Designing a minibinder against a DUF2487 domain-containing protein

The target is a DUF2487 domain-containing protein. Its binding site is a largely hydrophobic strand and the loop that follows it, flanked by helices bearing both polar and nonpolar side chains.

The target sequence is: MKWQSSEMDKYLQSKEYVDTAIVPLIPISWQKEIKSTVAMGEFISIITQELERQFQGRVVLFPAFTYLETENAEERTLRLKRWSEELKLGGMEHIVYATSDGFWKTVEEELGEWLIWLPSIPLEHLSSENRREVIGGQIKQLVPIMTNKWQNR

The starting binder, with 65 residues and three helices, is: MTEQEKFREFLKLYYEFSYLELTQPRDPKAIKRRQEILDELKELYKDDPEAWRQIEEMVKYQLSR

Computed backbone of the complex, before any changes:
């Protein structure tokens, strides 16, 4: 389900089936490495949109958790843990955090949620054919990984 | 090697790297294979050091000790 009010009545009627939150983790850096940081968020946004499309009826794609690269690492981690608490209390059985920022791997155990870390591929200069190949190949890997996690493997 | 051929070889290596990271991040054999993949990427882009630096930056947190 998408982050749209029109879909929330359907969600509220189907909460026992829609048990998984997908949350993109998107950095903001406006002092340096602006283009590469924007490209990371762009890649993850497209990947998470395609994951929601693949798993319609089980997942809700949330708005991105956005953070500053200059934000204190401990403070941003605590902020994300509060998201985890809210979503779990609200009935989400699984939380998937998706990112290209390697910082989140350093706190993966502390977070305790599913972390999908992907090296980002810049999409800007790819032909339509090459872009579809990049995204399609990544989704082809992620679909069985998600299915296996739901089966607790 | 054409740019398109290089891009397809990059994707083969990228998909193997990301798969091992997603499924076996701590397995010693998978860690070794991911390092071998980075060595192959460095060789693939030996004539383009800037492209290699961008690839290295893309994955540097995967190789943290």
């Amino acid at each position: 389900m998408k982050w749209q009010s029109s879909e929330m009545d359907k969600y509220l009627q189907s909460k026992e089936y829609v048990d998984t939150a997908i949350v993109p983790l998107i950095p903001i850096s406006w002092q340096k490495e602006i283009k590469s940081t924007v490209a990371m968020g762009e890649f993850i946004s497209i990947i998470t949109q395609e994951l929601e499309r693949q798993f319609q009826g089980r997942v809700v794609l949330f708005p991105a958790f956005t953070y500053l690269e200059t934000e204190n690492a401990e403070e941003r981690t605590l902020r994300l843990k509060r998201w985890s608490e809210e979503l779990k209390l609200g009935g989400m059985e699984h939380i998937v955090y998706a990112t290209s920022d390697g910082f989140w791997k350093t706190v993966e155990e502390e977070l305790g949620e599913w972390l999908i870390w992907l090296p980002s591929i810049p999409l800007e200069h790819l032909s339509s054919e090459n872009r579809r190949e990049v995204i399609g190949g990544q989704i082809k890997q992620l679909v069985p990984i998600m299915t296996n996690k739901w089966q607790n493997r | 090697m054409t740019e398109q051929e290089k891009f397809r070889e990059f994707l083969k290596l990228y998909y193997e790297f990301s798969y091992l990271e997603l499924t076996q991040p701590r397995d010693p054999k998978a860690i070794k294979r991911r390092q071998e993949i980075l060595d192959e990427l460095k060789e693939l882009y030996k004539d383009d050091p800037e492209a290699w630096r961008q690839i290295e930056e893309m994955v540097k947190y995967q190789l943290s000790r």

All structures and binding outcomes described here come from a computational model, and none has been measured. Each variant is built on the best design so far, called the template, and compared with it. At the start, the binder's first helix makes most of the contacts, its third lies beside target Pro119 and Ser120, and its second stays off the target.

What happens with Tyr15Phe, in the binder's first helix? The mutation is predicted to strengthen binding. Tyrosine hydrogen-bonds to the backbone of target Glu133 and Val134. Phenylalanine gives up those bonds but rests against Val134 and keeps the contacts with target Gly137, Gln138 and Gln141, suggesting that the ring matters more than the hydroxyl. This variant becomes the template.

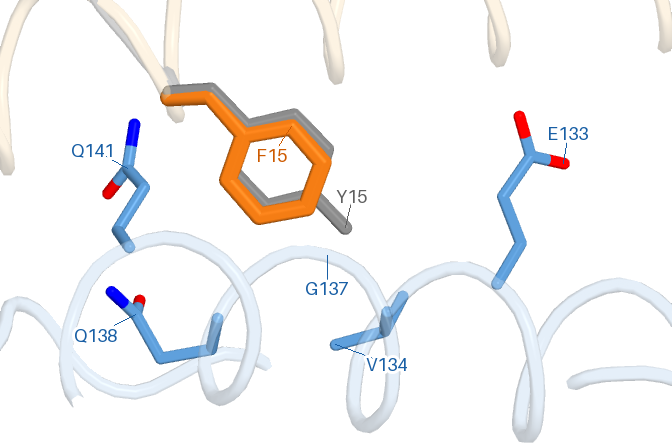
Tyr15Phe is shown with the old side chain in gray, the new one in orange, and target Glu133, Val134, Gly137, Gln138 and Gln141 in blue. In every panel, a dashed line is a polar contact in that particular model; the text follows the consensus of the predictions, so the two can differ.

How do Tyr14His, Glu16Asp and Ile55Tyr fare together? They are expected to hurt, so the template stays. His14 keeps tyrosine's contacts with target Pro119 and Ile121 but lacks its hydrogen bond to Gln138, and binder Ser18 loses its bond to target Gln141. Binder position 16 only grazes the target, and position 55 makes no lasting contact. The lost bonds may matter, though no single mutation can be blamed.

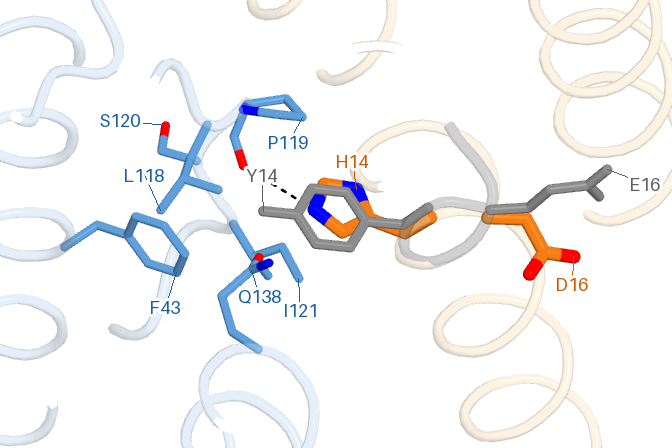
Tyr14His and Glu16Asp are shown with target residues including Pro119, Ile121 and Gln138.

What about Phe7Tyr, Arg8Leu and Leu11Val, all early in the first helix? This is a far poorer predicted binder and is dropped. Leu11 lies against target Glu133 and Val134, whereas the shorter valine hardly reaches Val134. Tyr7 adds a hydrogen bond to the backbone of target Asn130, and Leu8 loses arginine's faint contacts. The binder also shifts, losing hydrogen bonds from Gln4 and Ser18. Thinner packing at position 11 is one possible cause.

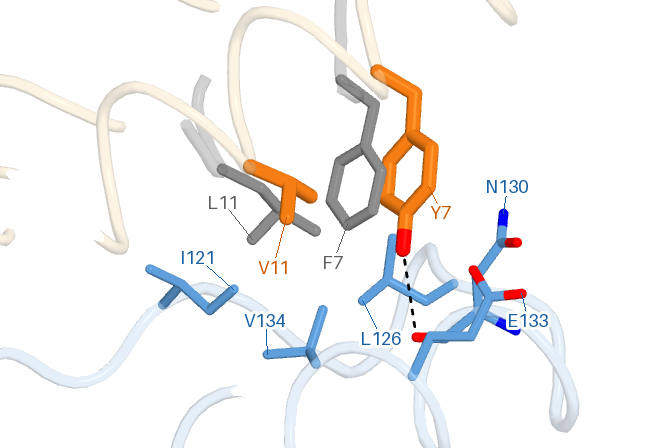
Phe7Tyr and Leu11Val appear beside target Ile121, Leu126, Asn130, Glu133 and Val134.

What does Tyr14His do alongside Arg34Met and Tyr61Phe? The combination is predicted to be beneficial, and all three mutations enter the template. This time His14 keeps the hydrogen bond to target Gln138 and gives up the one to the Pro119 backbone. In the third helix, Phe61 trades contact with target Thr106 for Trp117, a plausible partner for a nonpolar ring. Position 34 is off the interface. The credit cannot be divided among them.

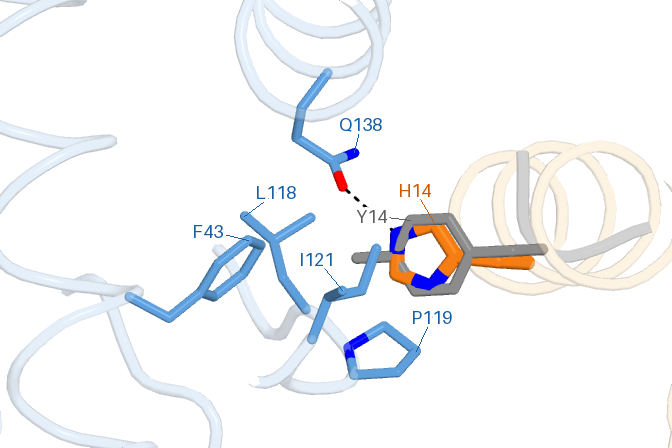
Tyr14His is shown among target Phe43, Leu118, Pro119, Ile121 and Gln138.

How does Glu16Asp behave alone? It is predicted to be neutral and is not kept. Neither side chain holds a contact with the target from this first-helix position, so shortening it while preserving the charge probably changes little.

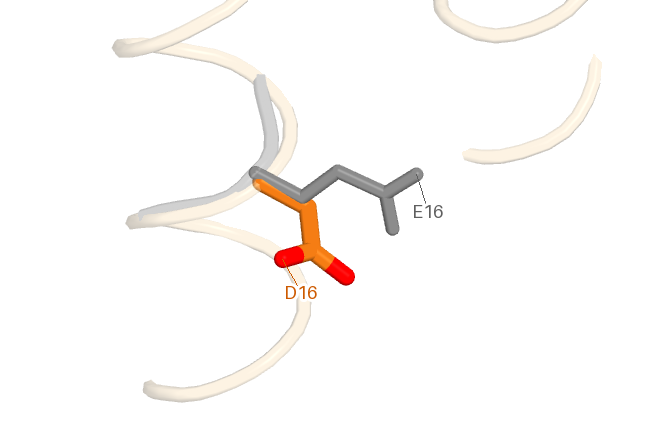
Glu16Asp is shown with no target residue near enough to draw.

What follows from Tyr45Phe, Ile55Tyr and Leu63Lys? They are predicted to weaken binding greatly and are discarded. None of the original residues steadily touches the target, but Lys63 meets target Trp117 in a shifted pose. Binder Phe17 loses Trp117, and His14 loses its bond to target Gln138. Residues outside the interface may help set how the helices sit.

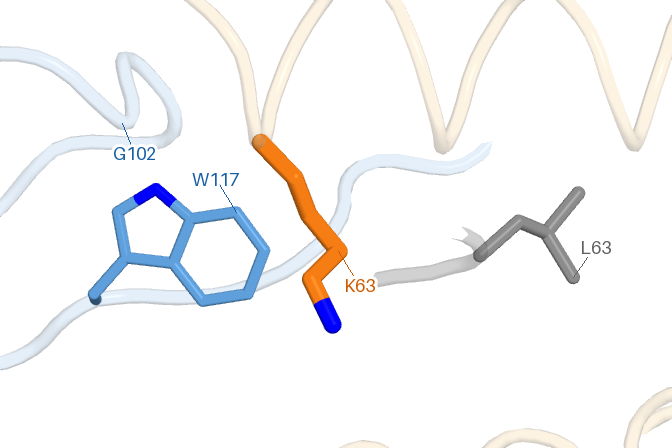
Leu63Lys is shown near target Gly102 and Trp117, with the template binder overlaid on the variant.

Where do Tyr19Gly, Lys46Pro and Ile55Tyr lead? They give a better predicted binder, which becomes the template. Gly19 surrenders most of tyrosine's contact with target Gln141, and Pro46 sits in a loop off the interface. Tyr55 now reaches target Pro119, while binder Gln54 gains contact with Pro119 and hydrogen bonds to target Ser120. Aromatic rings pack well on proline, but Ile55Tyr also appears in two poorer variants, so any benefit seems to depend on the surrounding sequence.

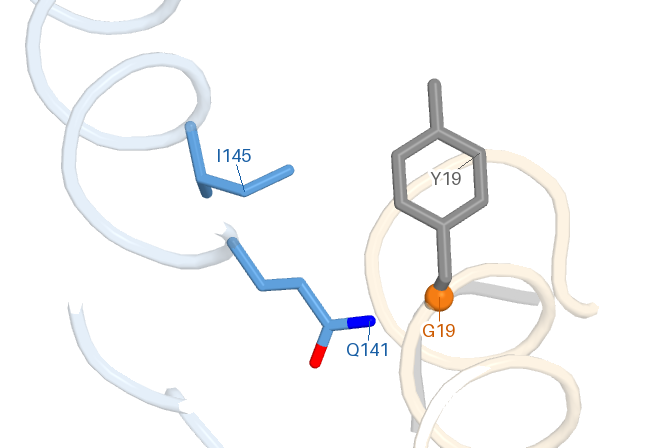
Tyr19Gly is shown beside target Gln141 and Ile145.

What is the effect of His14Met, Tyr55Glu and Phe61Leu? The set is predicted to be strongly deleterious, and the template stands. Each new side chain keeps its predecessor's packing partners, but methionine cannot replace histidine's hydrogen bond to target Gln138. Binder Gln54 also loses its bond to the target Ser120 backbone. Both the missing bonds and the removal of three rings could contribute.

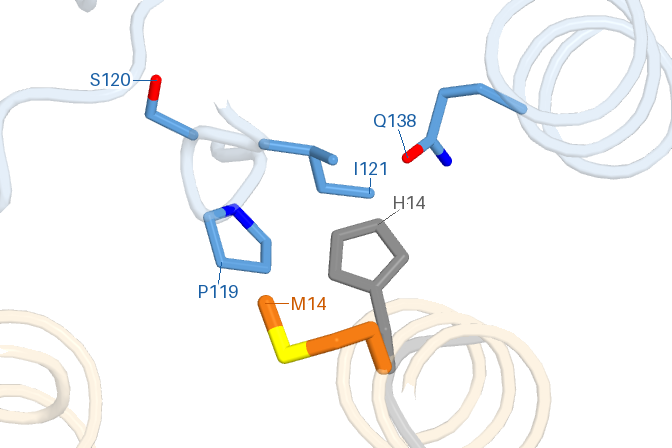
His14Met appears with target Pro119, Ser120, Ile121 and Gln138.

How does the design respond to Phe10Trp, Gln54Met and Tyr55Arg? Predicted binding is about the same, so none is adopted. Trp10 still touches target Ile121, and Arg55 still touches target Pro119. Met54 forfeits the hydrogen bonds to target Ser120 but stays against that loop and reaches target Met40. Added nonpolar contact may offset the polar loss.

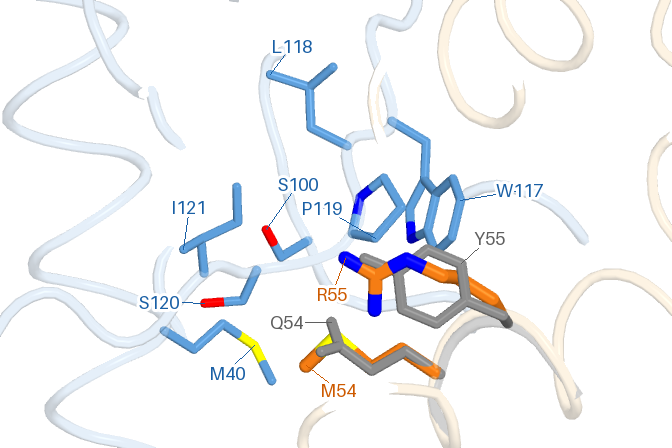
Gln54Met and Tyr55Arg are shown with target residues including Met40, Pro119 and Ser120.

What comes of Gln4Glu, Gln24Lys and Ala51Lys? They are expected neither to help nor to hurt, and the template is unchanged. Glu4 loses glutamine's hydrogen bond to target Asn130, while positions 24 and 51, in a loop and the third helix, remain clear of the target. That bond at the edge of the site appears dispensable.

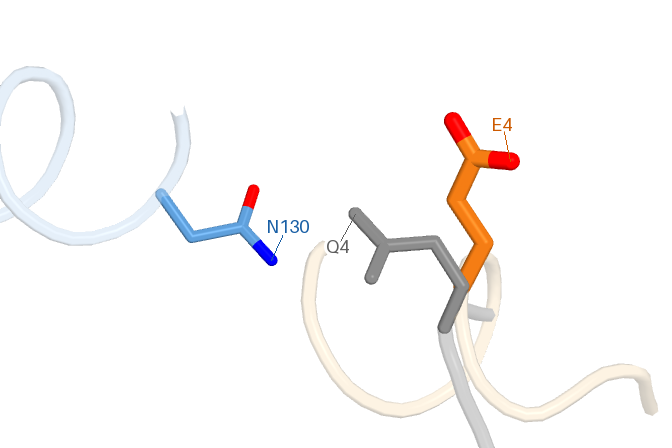
Gln4Glu is shown with target Asn130.

What if Phe15Tyr restores the starting residue? The reversal is predicted to be neutral, and Phe15 stays. The hydroxyl again bonds to the backbone of target Glu133 and Val134, and the ring still covers Gly137 and Gln138. Either ring seems to serve in this template, and the contacts do not explain why phenylalanine's earlier advantage disappears.

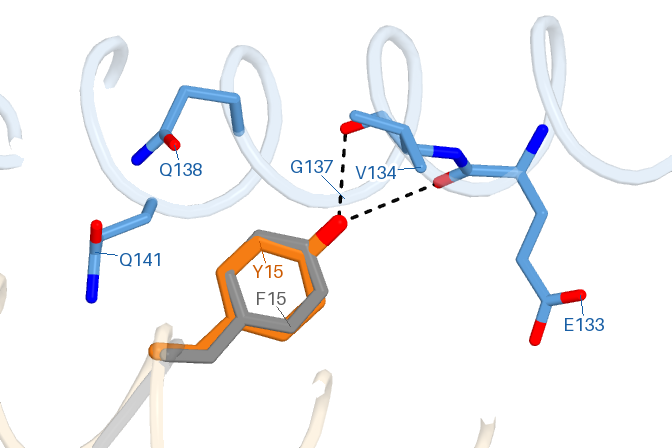
Phe15Tyr appears beside target Glu133, Val134, Gly137, Gln138 and Gln141.

How does Gln4Glu fare with Arg8Lys and Lys29Glu? Predicted binding holds level, and the variant is set aside. Glu4 keeps the bond to target Asn130 this time, and position 29 stays off the interface. Unlike the template's arginine, Lys8 hydrogen-bonds to Asn130 and forms a salt bridge with target Glu133. Such polar pairs may gain little because water competes for both partners.

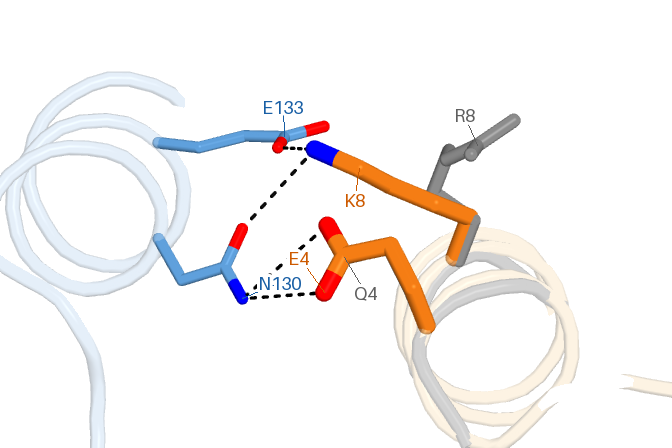
Arg8Lys and Gln4Glu are shown with target Asn130 and Glu133.

What does Arg26Met do in the loop after the first helix? It is expected to make little difference and is not carried forward. Arginine forms a salt bridge with target Glu109, while methionine makes no lasting contact. Because this mutation comes alone, it is good evidence that the bridge adds little to predicted binding.

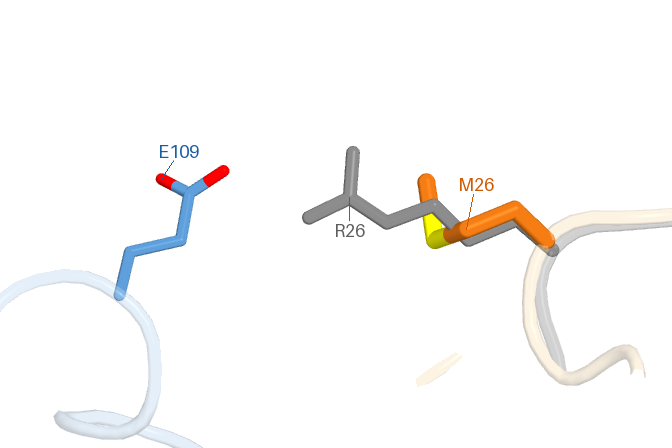
Arg26Met is shown with target Glu109.

What happens when Phe17Trp, Gly19Val and Met58Leu are combined? They are predicted to weaken binding and are rejected. The ring at position 17 moves from target Trp117 to Pro119, Val19 meets target Gln141, and Leu58 keeps methionine's partners, target Lys105 and Trp117. Binder Ser18 and Gln54 each lose a hydrogen bond, and Leu22 loses target Leu142. The altered shapes may disturb the fit of their neighbors.

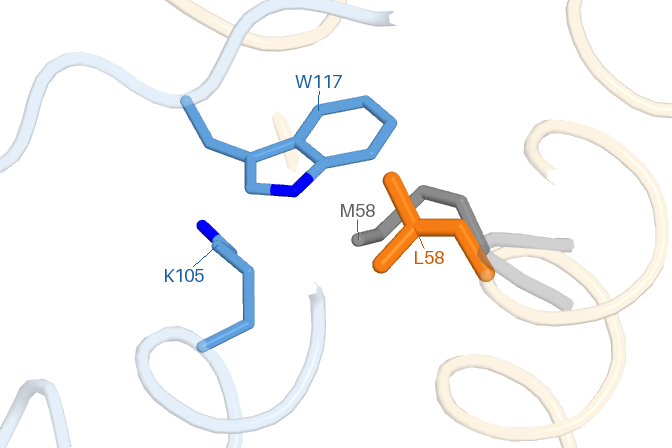
Met58Leu appears beside target Lys105 and Trp117.

How about Leu11Ile, Tyr55Phe and Met58Ile? This variant is a poorer predicted binder, so the template remains. Ile11 touches target Val134 but no longer Glu133, while positions 55 and 58 keep their partners. Isoleucine, like valine, branches close to the backbone and suits a helix less well than leucine. That could explain both results at position 11, though neither variant isolates it.

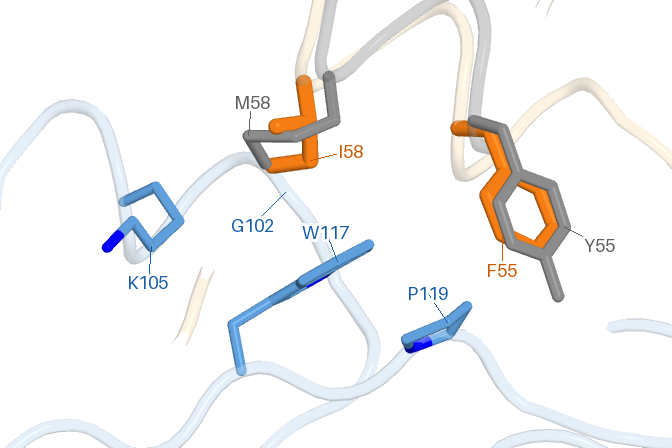
Met58Ile and Tyr55Phe are shown with target Gly102, Lys105, Trp117 and Pro119.

What do Tyr55Arg, Met58Glu and Phe61Glu do in the third helix? They are expected to hurt and are not retained. Arg55 stays on target Pro119, and Glu58 adds a salt bridge to target Lys105. Glu61, however, only brushes target Thr106, where phenylalanine lies against both Lys105 and Thr106. The new charge pair apparently does not make up for the loss of nonpolar surface.

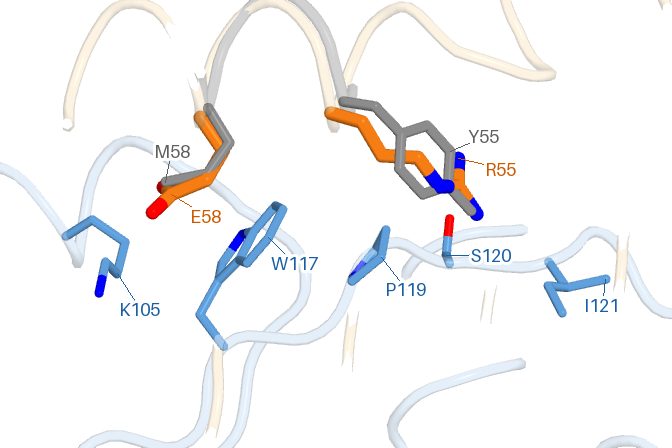
Met58Glu and Tyr55Arg appear with target residues including Lys105, Trp117 and Pro119.

What results from Gln4Glu, His14Tyr and Arg26Lys? Together they are predicted to be neutral, leaving the template in place. Tyr14 bonds to both target Gln138 and the Pro119 backbone, Lys26 preserves the bridge to target Glu109, and Glu4 scarcely meets target Asn130. Position 14 seems able to use either hydrogen-bonding ring.

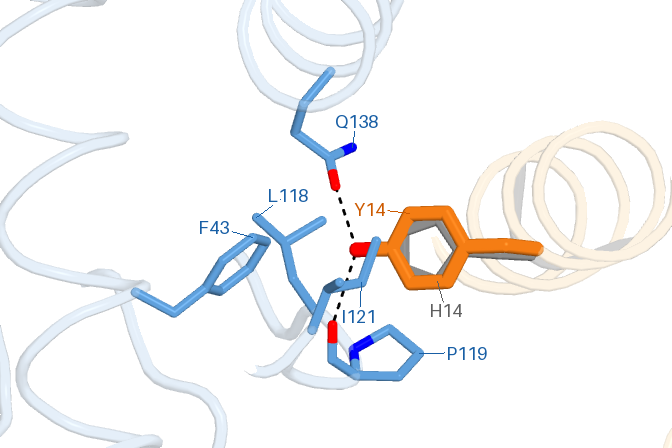
His14Tyr is shown among target Phe43, Leu118, Pro119, Ile121 and Gln138.

How does Phe7Val affect the design? It leaves predicted binding about level and is not adopted. Phenylalanine lies against target Leu126, Asn130 and Val134, whereas valine only skims the first two. Binder Gln4 also loses its bond to Asn130, and Leu11 its contact with target Glu133. A large ring here seems optional, and that Glu133 contact alone is unlikely to explain the results at position 11.

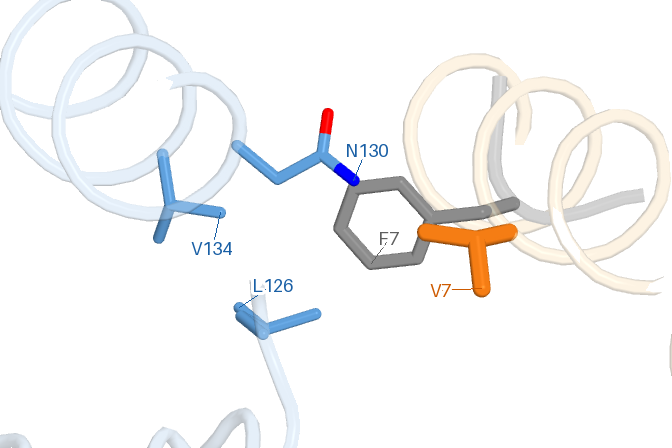
Phe7Val is shown beside target Leu126, Asn130 and Val134.

What is the outcome of Gln4Tyr, Gln54Ser and Arg65His? The trio is predicted to be deleterious and is left out. Ser54 keeps the bond to the target Ser120 backbone but loses glutamine's packing on that residue and the bond to its side chain. Tyr4 loses target Asn130, and His65 removes a positive charge from beside target Lys105. Since other variants tolerate losing the Asn130 bond, the shorter residue at position 54 is a plausible but unproven cause.

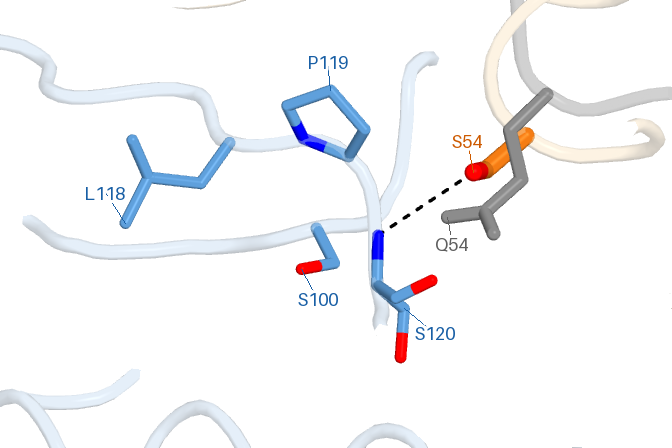
Gln54Ser appears with target Ser100, Leu118, Pro119 and Ser120.

The best design overall carries Tyr14His, Tyr15Phe, Tyr19Gly, Arg34Met, Lys46Pro, Ile55Tyr and Tyr61Phe. It is a far better predicted binder than the start, and its interface is modelled with confidence.

Its sequence is: MTEQEKFREFLKLHFEFSGLELTQPRDPKAIKRMQEILDELKELYPDDPEAWRQYEEMVKFQLSR

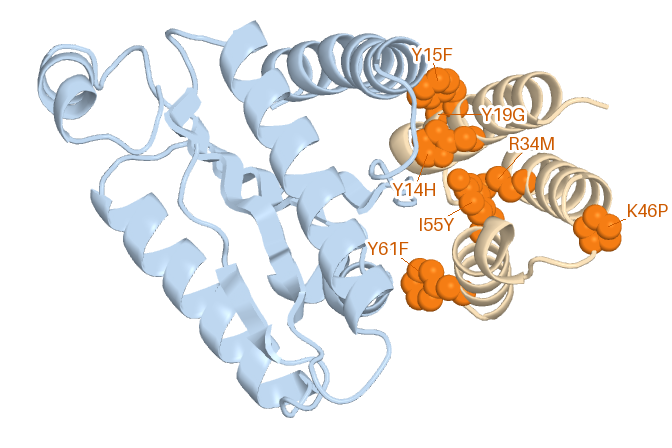
The final complex is shown with the target in pale blue, the binder in pale orange, and side chains that differ from the start as orange spheres.

Against this target, the predictions favor a first helix that combines nonpolar packing with well-placed hydrogen bonds. Binder position 14 suits histidine or tyrosine, lying on target Pro119 and Ile121 and bonding to Gln138. Position 15 suits an aromatic ring over target Gly137, with phenylalanine at least as good as tyrosine. Leucine at position 11 covers target Val134. Binder Ser18 bonds to target Gln141, Glu21 pairs with target Lys105, and Leu22 fills the patch around target Leu118 and Leu142, although no variant tests these three.

In the third helix, the favored arrangement has a long side chain, glutamine or methionine, at position 54 against target Ser120, and a residue such as tyrosine at 55 reaching target Pro119. Binder Met58 and Phe61 together cover target Lys105, Thr106 and Trp117. These preferences come from combined mutations and remain tentative.

The predictions argue against valine or isoleucine at binder position 11, against replacing the rings at 14, 55 and 61 together, and against loading the third helix's contact face with charges. Every variant that replaces Met58 also fares worse, though always in company. Peripheral polar contacts with target Glu109, Asn130 and Glu133 change predicted binding little, so the fit around Trp117, Pro119 and Gln138 appears to deserve the most care.